Recognition of maleate isomerase by a nanobody

A protein surface that mixes hydrocarbon with charge poses a problem for any partner, which must displace water from the nonpolar patches without stranding polar groups. This site on maleate isomerase is such a surface: its helices, strands and loops display alanine, leucine and proline among arginine and glutamate.

Target sequence: MILPGPRVLATITPSGNTVVEAVTQAMLRAQPDVLPIFSRIAVHGAVDRFPDRYDLDGMLGAAELLSHAKPDVIVWNGSKGGIIGLDHDRDLVARITAATGVPATTSALVLEARLKARGPTRLGLITPYADAYQARLLDAFAGRGWVVSAESHLGLTDNLSYAAMPLERLRAQCEAVAPHCDVLLGWCTNCPVAALGPEVAGRPLWDATALGVEGGLALIPPPSAAG

Starting nanobody (VHH): QVQLVESGGGSAQPGGSLRLSCAVSGSTDYILWIGWFRQAPGKQRELVARIAYYESNKNYADSVKGRFTISRDNGWNTVYLQSNSLKPEDSAVYYCNVQKIYGGAFQTDDYWGQGTQVTVSS

Backbone model:
């Protein structure tokens, strides 16, 4: 049920993504006073036009459209920041806030905050990616000082195949990695790792999409009681 | 799996101060907010103050803004409510609360302490 004067969580997602909106809506069933709205950036075809940076014009265009609804927060819910580096995410959120007046965050910045709060953590990394992309991701995590003690990747290159992955295959990845880590981490926002539950094989399971939603909620103030 | 123990309640004169503490133990995974609620006899439980677990974002009820301050220790084991300029209407049982949010289960859980009484003389 949506109460009068709802707070608004705005999310930017890739245009080919079919997971972020579903996960966001499912998580927000427990937050009935928060209304999700979405905008998309053009991410299509087999080739990333911006392999080492964000498409800032596209991102700021999406943020502008979302700002018309006067949201309480704008979230980039995407996993790319984990690969290109968090200075890009910090620059992106600064530009969004400068252009719209709205606080912003990203899934990658939320991961950084969660790891800092938890302290030393051995991550078990779960992804659908092929070898080359996985290697870039592992290098980027290592460059951040984040310990990946185990990983599993599926060798997929088709963006839509990530979303269609059977849950049992994702669970098998988690089960193989769990004995070797403190926390399981699914790091692809177009892969439905969140659906496996809050833990697998006795390990907490963090998911890139869910982290983006959590970070957005953390920036939304509670309802005002002003008369 | 999270346990919360409040302390620091008691009696105060109008204009006085009390410092409430909440000791947090158990798993901190999935915590979104830690905060304080209060409930006066015959009233609904209301939010007083909360702090985001992994950021510095803090929220206050309008009735306590400028008088109450929420904080936490560096170890993330204790959350404090410094309650200054107390008024008789601040009299209530104060409860520590942890809200967890589970992306994978698409649910939230709230954890509550047993409460600590604050009484401000009229």
């Amino acid at each position: 049920m949506i109460l009068p004067g709802p707070r608004v969580l705005a999310t930017i997602t890739p245009s080919g993504n079919t997971v972020v909106e579903a996960v966001t809506q499912a998580m927000l069933r427990a937050q009935p006073d928060v209304l999700p709205i979405f905008s998309r950036i053009a991410v299509h075809g087999a080739v990333d036009r911006f392999p080492d940076r964000y498409d800032l014009d596209g991102m700021l265009g999406a943020a502008e459209l979302l700002s018309h609804a006067k949201p309480d927060v704008i979230v980039w819910n995407g996993s790319k920041g984990g690969i290109i580096g968090l200075d890009h995410d910090r620059d992106l959120v600064a530009r969004i806030t400068a252009a719209t007046g709205v606080p912003a965050t990203t899934s990658a910045l939320v991961l950084e905050a969660r790891l800092k709060a938890r302290g030393p953590t051995r991550l078990g990394l779960i992804t659908p990616y092929a070898d080359a992309y996985q290697a870039r991701l592992l290098d980027a995590f290592a460059g951040r000082g984040w310990v990946v003690s185990a990983e599993s990747h599926l060798g997929l290159t088709d963006n839509l195949s990530y979303a269609a992955m059977p849950l049992e295959r994702l669970r098998a990845q988690c089960e193989a990695v769990a004995p070797h880590c403190d926390v399981l981490l699914g790091w692809c926002t177009n892969c439905p790792v969140a659906a496996l539950g809050p833990e697998v094989a006795g390990r907490p399971l963090w998911d890139a999409t869910a982290l983006g939603v959590e970070g957005g909620l953390a920036l939304i103030p509670p309802p005002s009681a002003a008369g | 799996q999270v346990q919360l123990v409040e302390s620091g309640g008691g009696s105060a004169q109008p204009g006085g101060s009390l410092r409430l503490s909440c000791a947090v133990s158990g798993s901190t995974d999935y915590i979104l907010w830690i905060g304080w609620f209060r409930q006066a006899p015959g009233k609904q439980r209301e939010l007083v103050a909360r702090i985001a677990y992994y950021e510095s974002n803090k929220n206050y009820a309008d009735s306590v803004k400028g008088r109450f301050t929420i904080s936490r220790d560096n170890g993330w084991n204790t959350v404090y409510l410094q309650s200054n300029s107390l008024k008789p209407e601040d009299s209530a049982v104060y409860y520590c609360n942890v809200q967890k949010i589970y992306g994978g289960a698409f649910q939230t859980d709230d954890y509550w302490g047993q409460g600590t009484q604050v009484t401000v003389s009229s």

Numbering runs sequentially along each chain and follows no antibody scheme. The structures and binding effects described here, however plausible, are computed and not measured. Each variant is compared with the parent sequence, meaning the best design up to that point, and all replacements are in the binder.

1. Tyr30→Asp/Tyr102→Trp/Phe106→Asn. In CDR1, Tyr30 lies against target Pro198, Pro204 and Trp206 and hydrogen-bonds to the backbone of Pro198 and Leu205. In CDR3, Tyr102 touches target Pro198, and Phe106 meets target Ala26 and Met27. The variant is far inferior by the score and is dropped. No reliable bound arrangement emerges. Loss of aromatic packing is a plausible cause, but the replacements cannot be judged separately.

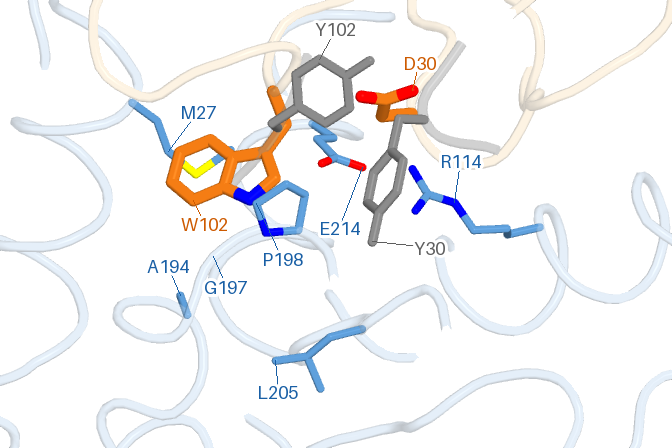
Tyr30→Asp/Tyr102→Trp, with old side chains gray, new ones orange, and target residues, including Pro198 and Leu205, blue. The close-ups each come from a single predicted structure, whose polar contacts are dashed; the text counts only contacts that most of the models share.

2. Ala105→His. This CDR3 alanine rests on target Pro198. The modelled interaction is essentially unchanged, and alanine stays. Histidine touches the same proline, so its extra bulk apparently finds nothing further to engage.

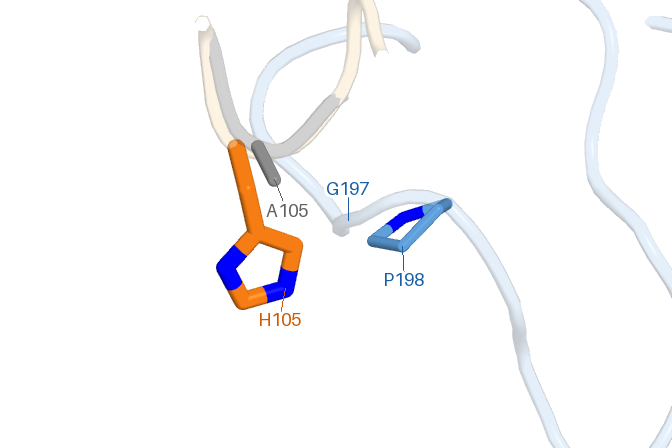
Ala105→His beside target Gly197 and Pro198.

3. Tyr54→Asp/Tyr102→Lys/Thr108→Leu. Tyr54 of CDR2 covers the helical target residues Val110, Ala113 and Arg114, while Tyr102 and Thr108 of CDR3 touch target Pro198 and Ala30, respectively. By the model, this variant is much less likely to bind, and the parent sequence stands. Its placement is too uncertain to assign contacts. Stripping water from a carboxylate at position 54 could be costly, although the other replacements may contribute.

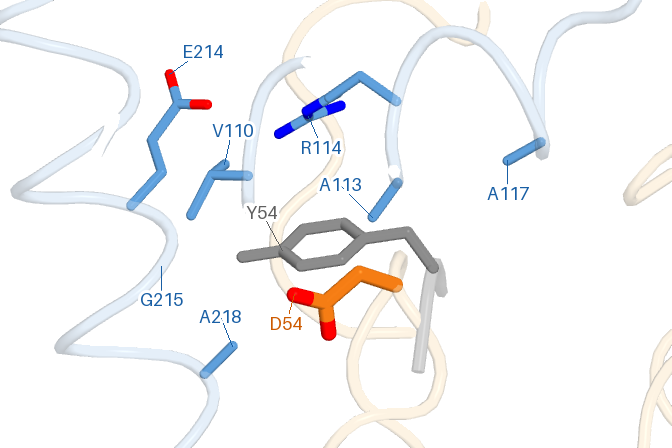
Tyr54→Asp near target Val110, Ala113 and Arg114.

4. Tyr54→Phe/Glu55→Ile/Gly104→Gln. Tyr54 occupies the same helical patch, its neighbor Glu55 has no persistent partner, and Gly104 of CDR3 grazes target Ala194, Gly197 and Pro198. The modelled interface improves, and the variant becomes the parent sequence. Phe54 keeps the tyrosine's contacts and adds target Glu214, Gly215 and Ala218. Ile55 reaches target Ala218 and Leu219, whereas Gln104 remains peripheral. The backbone of binder Ile31 gains a hydrogen bond to target Arg114, though some packing elsewhere lapses. Greater nonpolar burial by CDR2 is the likely explanation, with individual shares unresolved.

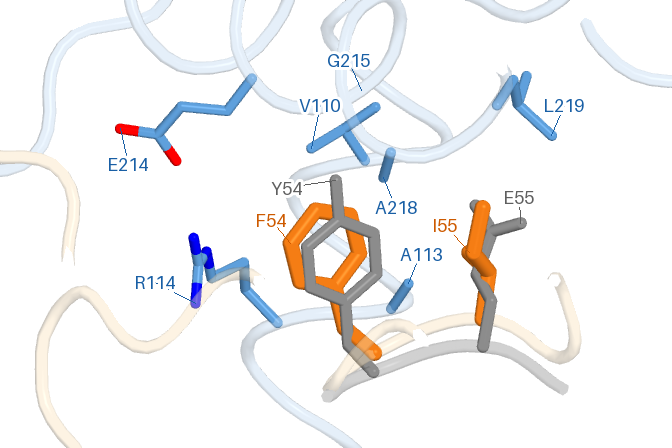
Tyr54→Phe/Glu55→Ile among target Ala113, Glu214, Gly215, Ala218 and Leu219.

5. Gly103→Val. This CDR3 glycine makes no lasting contact with the target. The replacement is expected to help and is carried forward. Valine packs against target Met27, Ala210, Val213 and Glu214, and binder Leu32 and Ala52 pick up target Leu217 and Ala218, although some other contacts recede. The branched side chain probably fills space that glycine leaves empty, and it may also restrain the loop.

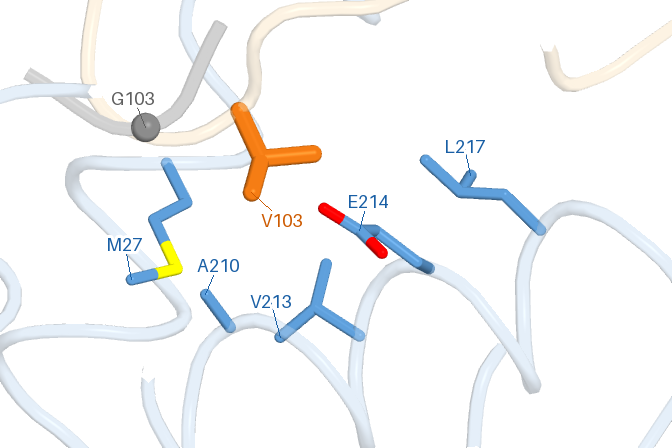
Gly103→Val with target Met27, Ala210, Val213 and Glu214.

6. Leu32→Ile/Gln104→Asn. Leu32 of CDR1 touches target Leu217 and Ala218. Gln104 by now lies against target Ala194, Gly197, Pro198 and Ala210 and hydrogen-bonds to the Leu205 backbone. The variant is superior by the score, and both replacements are adopted. Ile32 adds target Glu214, and binder Asp29 gains a hydrogen bond to target Trp206, but Asn104 only brushes target Ala195, Leu196 and Gly197. A better fit of CDR1 may outweigh the packing surrendered by CDR3.

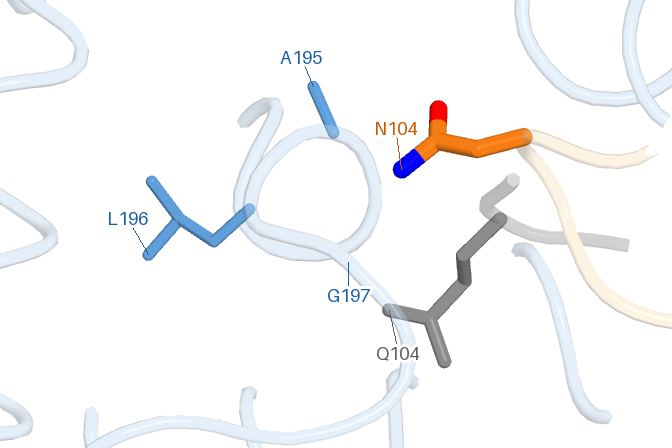
Gln104→Asn near target Ala195, Leu196 and Gly197, with the old binder superimposed on the new pose.

7. Asn59→Trp/Asn104→Gln/Phe106→Tyr. Asn59 of CDR2 touches target Pro222, Asn104 skims target Ala195 to Gly197, and Phe106 now leans on target Arg29. The modelled interaction gets stronger, and this variant takes over as the parent sequence. Trp59 stays on the proline. The restored Gln104 hydrogen-bonds to the backbone of target Ala194 and meets Gly197 and Pro198, while Tyr106 adds a hydrogen bond to target Arg29. These polar links and the broad indole face may all contribute.

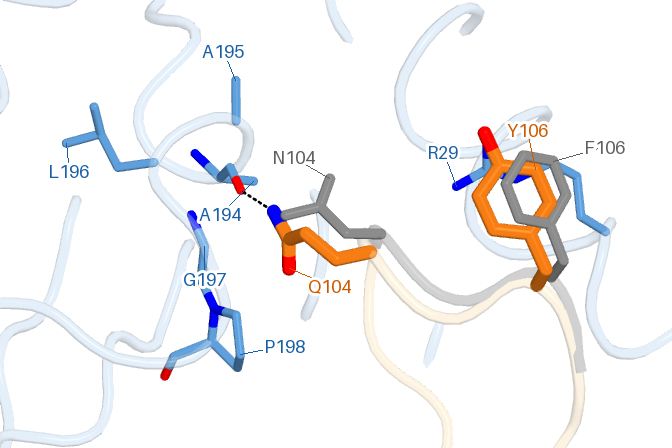
Asn104→Gln/Phe106→Tyr with target Arg29 and Ala194 through Pro198.

8. Asp29→Gly/Tyr30→Arg/Ile32→Asn. Within CDR1, Asp29 forms a salt bridge with target Arg118 and a hydrogen bond with Trp206. Tyr30 lies on target Pro198 and Trp206, and Ile32 on target Glu214, Leu217 and Ala218. The combination is expected to hurt severely and is discarded. The model settles on no dependable complex, perhaps because an ion pair and nonpolar packing are removed together.

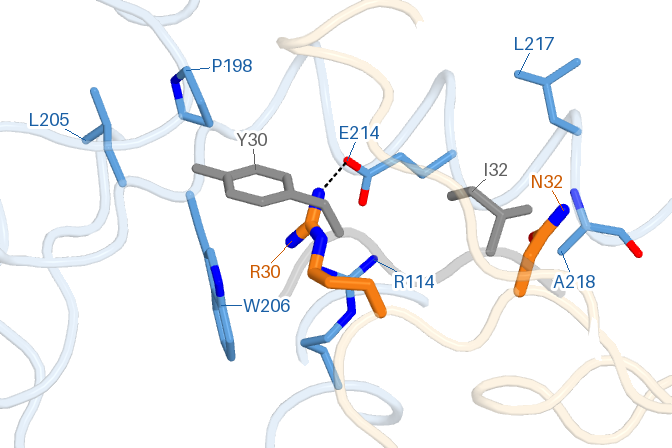
Tyr30→Arg/Ile32→Asn near target Pro198, Trp206, Leu217 and Ala218.

9. Tyr30→Phe/Arg50→Met/Tyr106→Ser. Tyr30 hydrogen-bonds to the target backbone, and Tyr106 to target Arg29. Arg50 of CDR2 touches target Pro222 and bonds to the Ile220 backbone, close to the like charge of target Arg7. By the score the variant is about level, so the parent sequence is retained. Phe30 and Met50 preserve packing without the hydrogen bonds, Ser106 makes only glancing contact, and binder Trp33 and Phe37 gain contacts near the target's C terminus. Those gains, or relief of repulsion, may offset the losses.

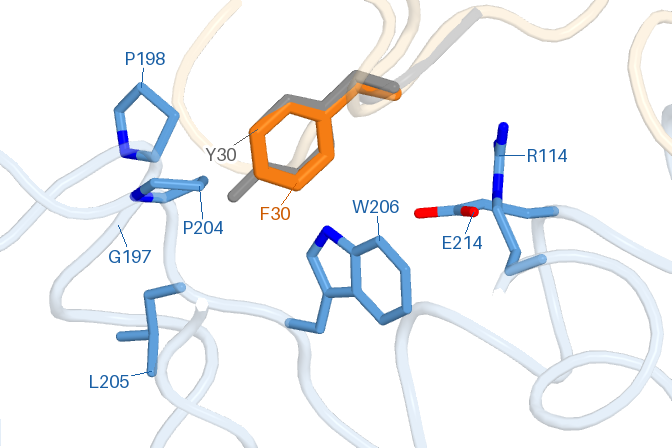
Tyr30→Phe beside target Pro198, Leu205 and Trp206.

10. Trp59→Val/Tyr102→Met/Val103→Phe. Trp59 and Tyr102 rest on target Pro222 and Pro198, respectively. Val103 touches target Met27, and its backbone bonds to target Arg29. The modelled interface deteriorates sharply, and nothing is kept. Val59 shifts to target Pro221, Met102 keeps its proline, and Phe103 lies instead on target Val23, Ala26, Ala194 and Ala195. Binder Ile32 and Trp33 both lose target Leu217. An oversized ring at 103 may disturb the fit, though the loss of the other aromatics could also matter.

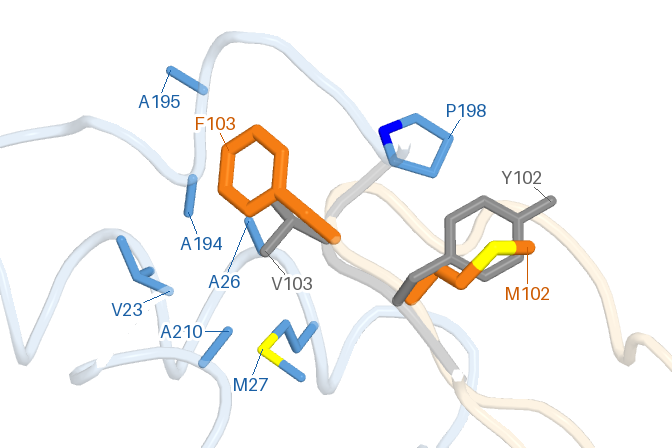
Tyr102→Met/Val103→Phe among target Val23, Ala26, Ala194, Ala195 and Pro198.

11. Phe54→Leu. The phenyl ring spans target Val110, Ala113 and Arg114 on one side and Glu214, Gly215 and Ala218 on the other. The modelled interaction gets weaker, so phenylalanine remains. Leucine retains only target Ala113 and Arg114. Hydrophobicity alone seems insufficient here, and the reach of a flat ring appears necessary to bridge the helices.

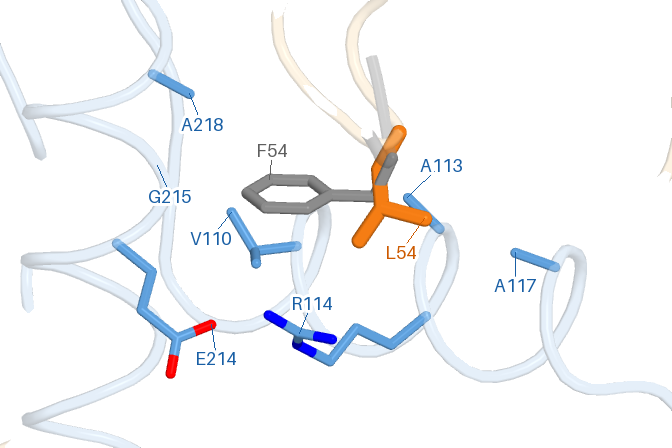
Phe54→Leu with target Val110, Ala113, Arg114, Glu214 and Ala218.

12. Tyr30→Gln/Arg50→Ile/Gln107→Trp. Tyr30 sits on target Pro198 and Trp206, Arg50 engages target Ile220 and Pro222, and Gln107 of CDR3 scarcely reaches target Ala30. The variant is inferior by the score and is set aside. Gln30 makes only faint contacts, Ile50 keeps the proline but not the hydrogen bond, and Trp107 stays marginal. Since variant 9 tolerates a nonpolar residue at 50, the missing ring at 30 is the likeliest cause.

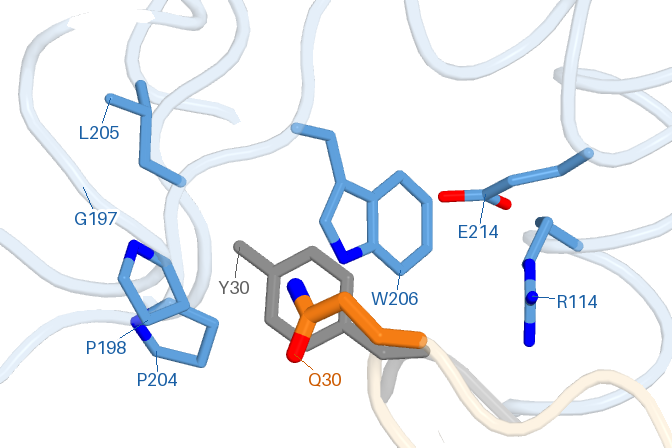
Tyr30→Gln near target Arg114, Pro198, Leu205 and Trp206.

13. Arg50→Tyr/Ile55→Pro/Asn57→Thr. In CDR2, Arg50 and Asn57 hydrogen-bond to the backbone of target Ile220 and Ala218, respectively, and Ile55 and Asn57 both touch target Leu219. Binding is far less likely, by the model, and the parent sequence is unchanged. Tyr50 lies on target Pro222 and Pro55 on target Leu219, which Thr57 hardly reaches. Both hydrogen bonds vanish, yet they also vanish without net penalty in variant 9, so the contacts do not explain so large a decline. Proline may strain the loop.

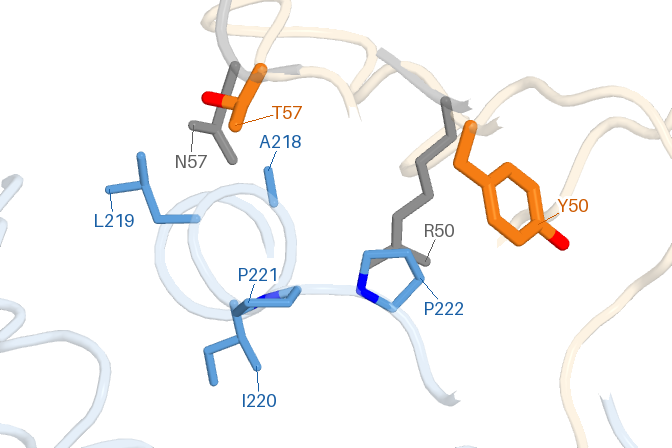
Arg50→Tyr/Asn57→Thr along target Ala218 through Pro222.

14. Asp29→Glu/Tyr30→Phe. Asp29 engages target Arg118, Pro204 and Trp206, while Tyr30 combines ring packing with hydrogen bonds to the target backbone. The expected effect is roughly neutral, and neither replacement is adopted. Glu29 reproduces the aspartate's contacts, salt bridge included, and Phe30 still lies on target Pro198 and Trp206. Charge and ring appear to matter more than chain length or the hydroxyl.

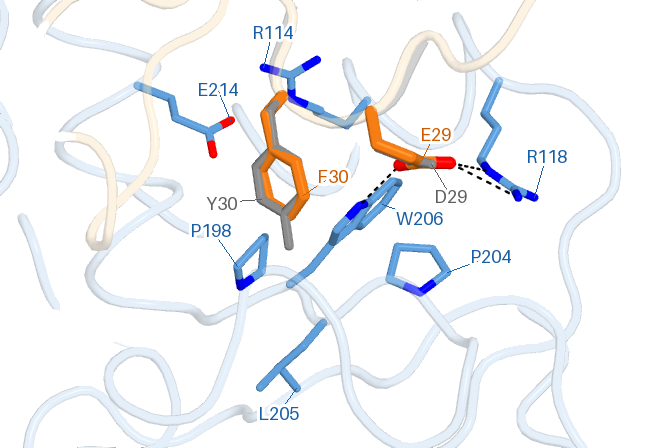
Asp29→Glu/Tyr30→Phe with target Arg118, Pro198, Pro204 and Trp206.

The best design is variant 7, which is far superior to the start by the score and has a confidently predicted interface. It carries Leu32→Ile/Tyr54→Phe/Glu55→Ile/Asn59→Trp/Gly103→Val/Gly104→Gln/Phe106→Tyr.

Final sequence: QVQLVESGGGSAQPGGSLRLSCAVSGSTDYIIWIGWFRQAPGKQRELVARIAYFISNKWYADSVKGRFTISRDNGWNTVYLQSNSLKPEDSAVYYCNVQKIYVQAYQTDDYWGQGTQVTVSS

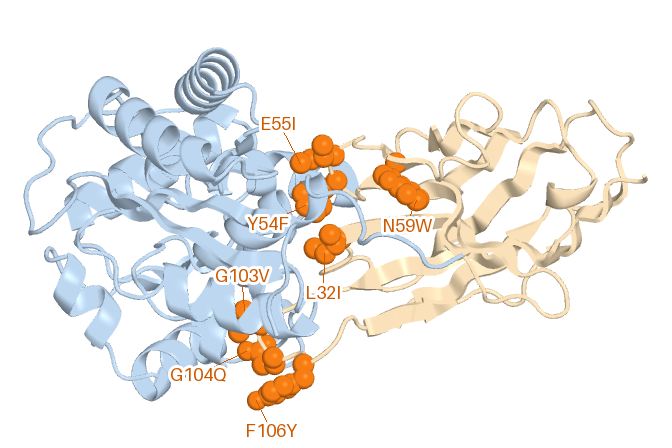
The final complex, with the target pale blue, the binder pale orange, and side chains that differ from the start as orange spheres.

The predictions favor a binder that fits nonpolar side chains closely to this target's helices. The clearest evidence, from single replacements, supports an aromatic ring at binder position 54, where phenylalanine surpasses leucine, and a compact branched residue at 103, where valine surpasses glycine. Combined replacements suggest an acid at 29 facing target Arg118, tyrosine or phenylalanine at 30 against target Pro198 and Trp206, and aliphatic residues at 32 and 55 along target Leu217 to Leu219. Binder Trp59, Gln104 and Tyr106 are favored as a group, while positions 50, 105 and 106 show some latitude.

The predictions disfavor combinations that put charged or amide side chains in place of the nonpolar packing at 30, 32 or 54, a bulky ring at 103, or proline at 55. Several hydrogen bonds appear expendable in these models, provided that the packing around them survives.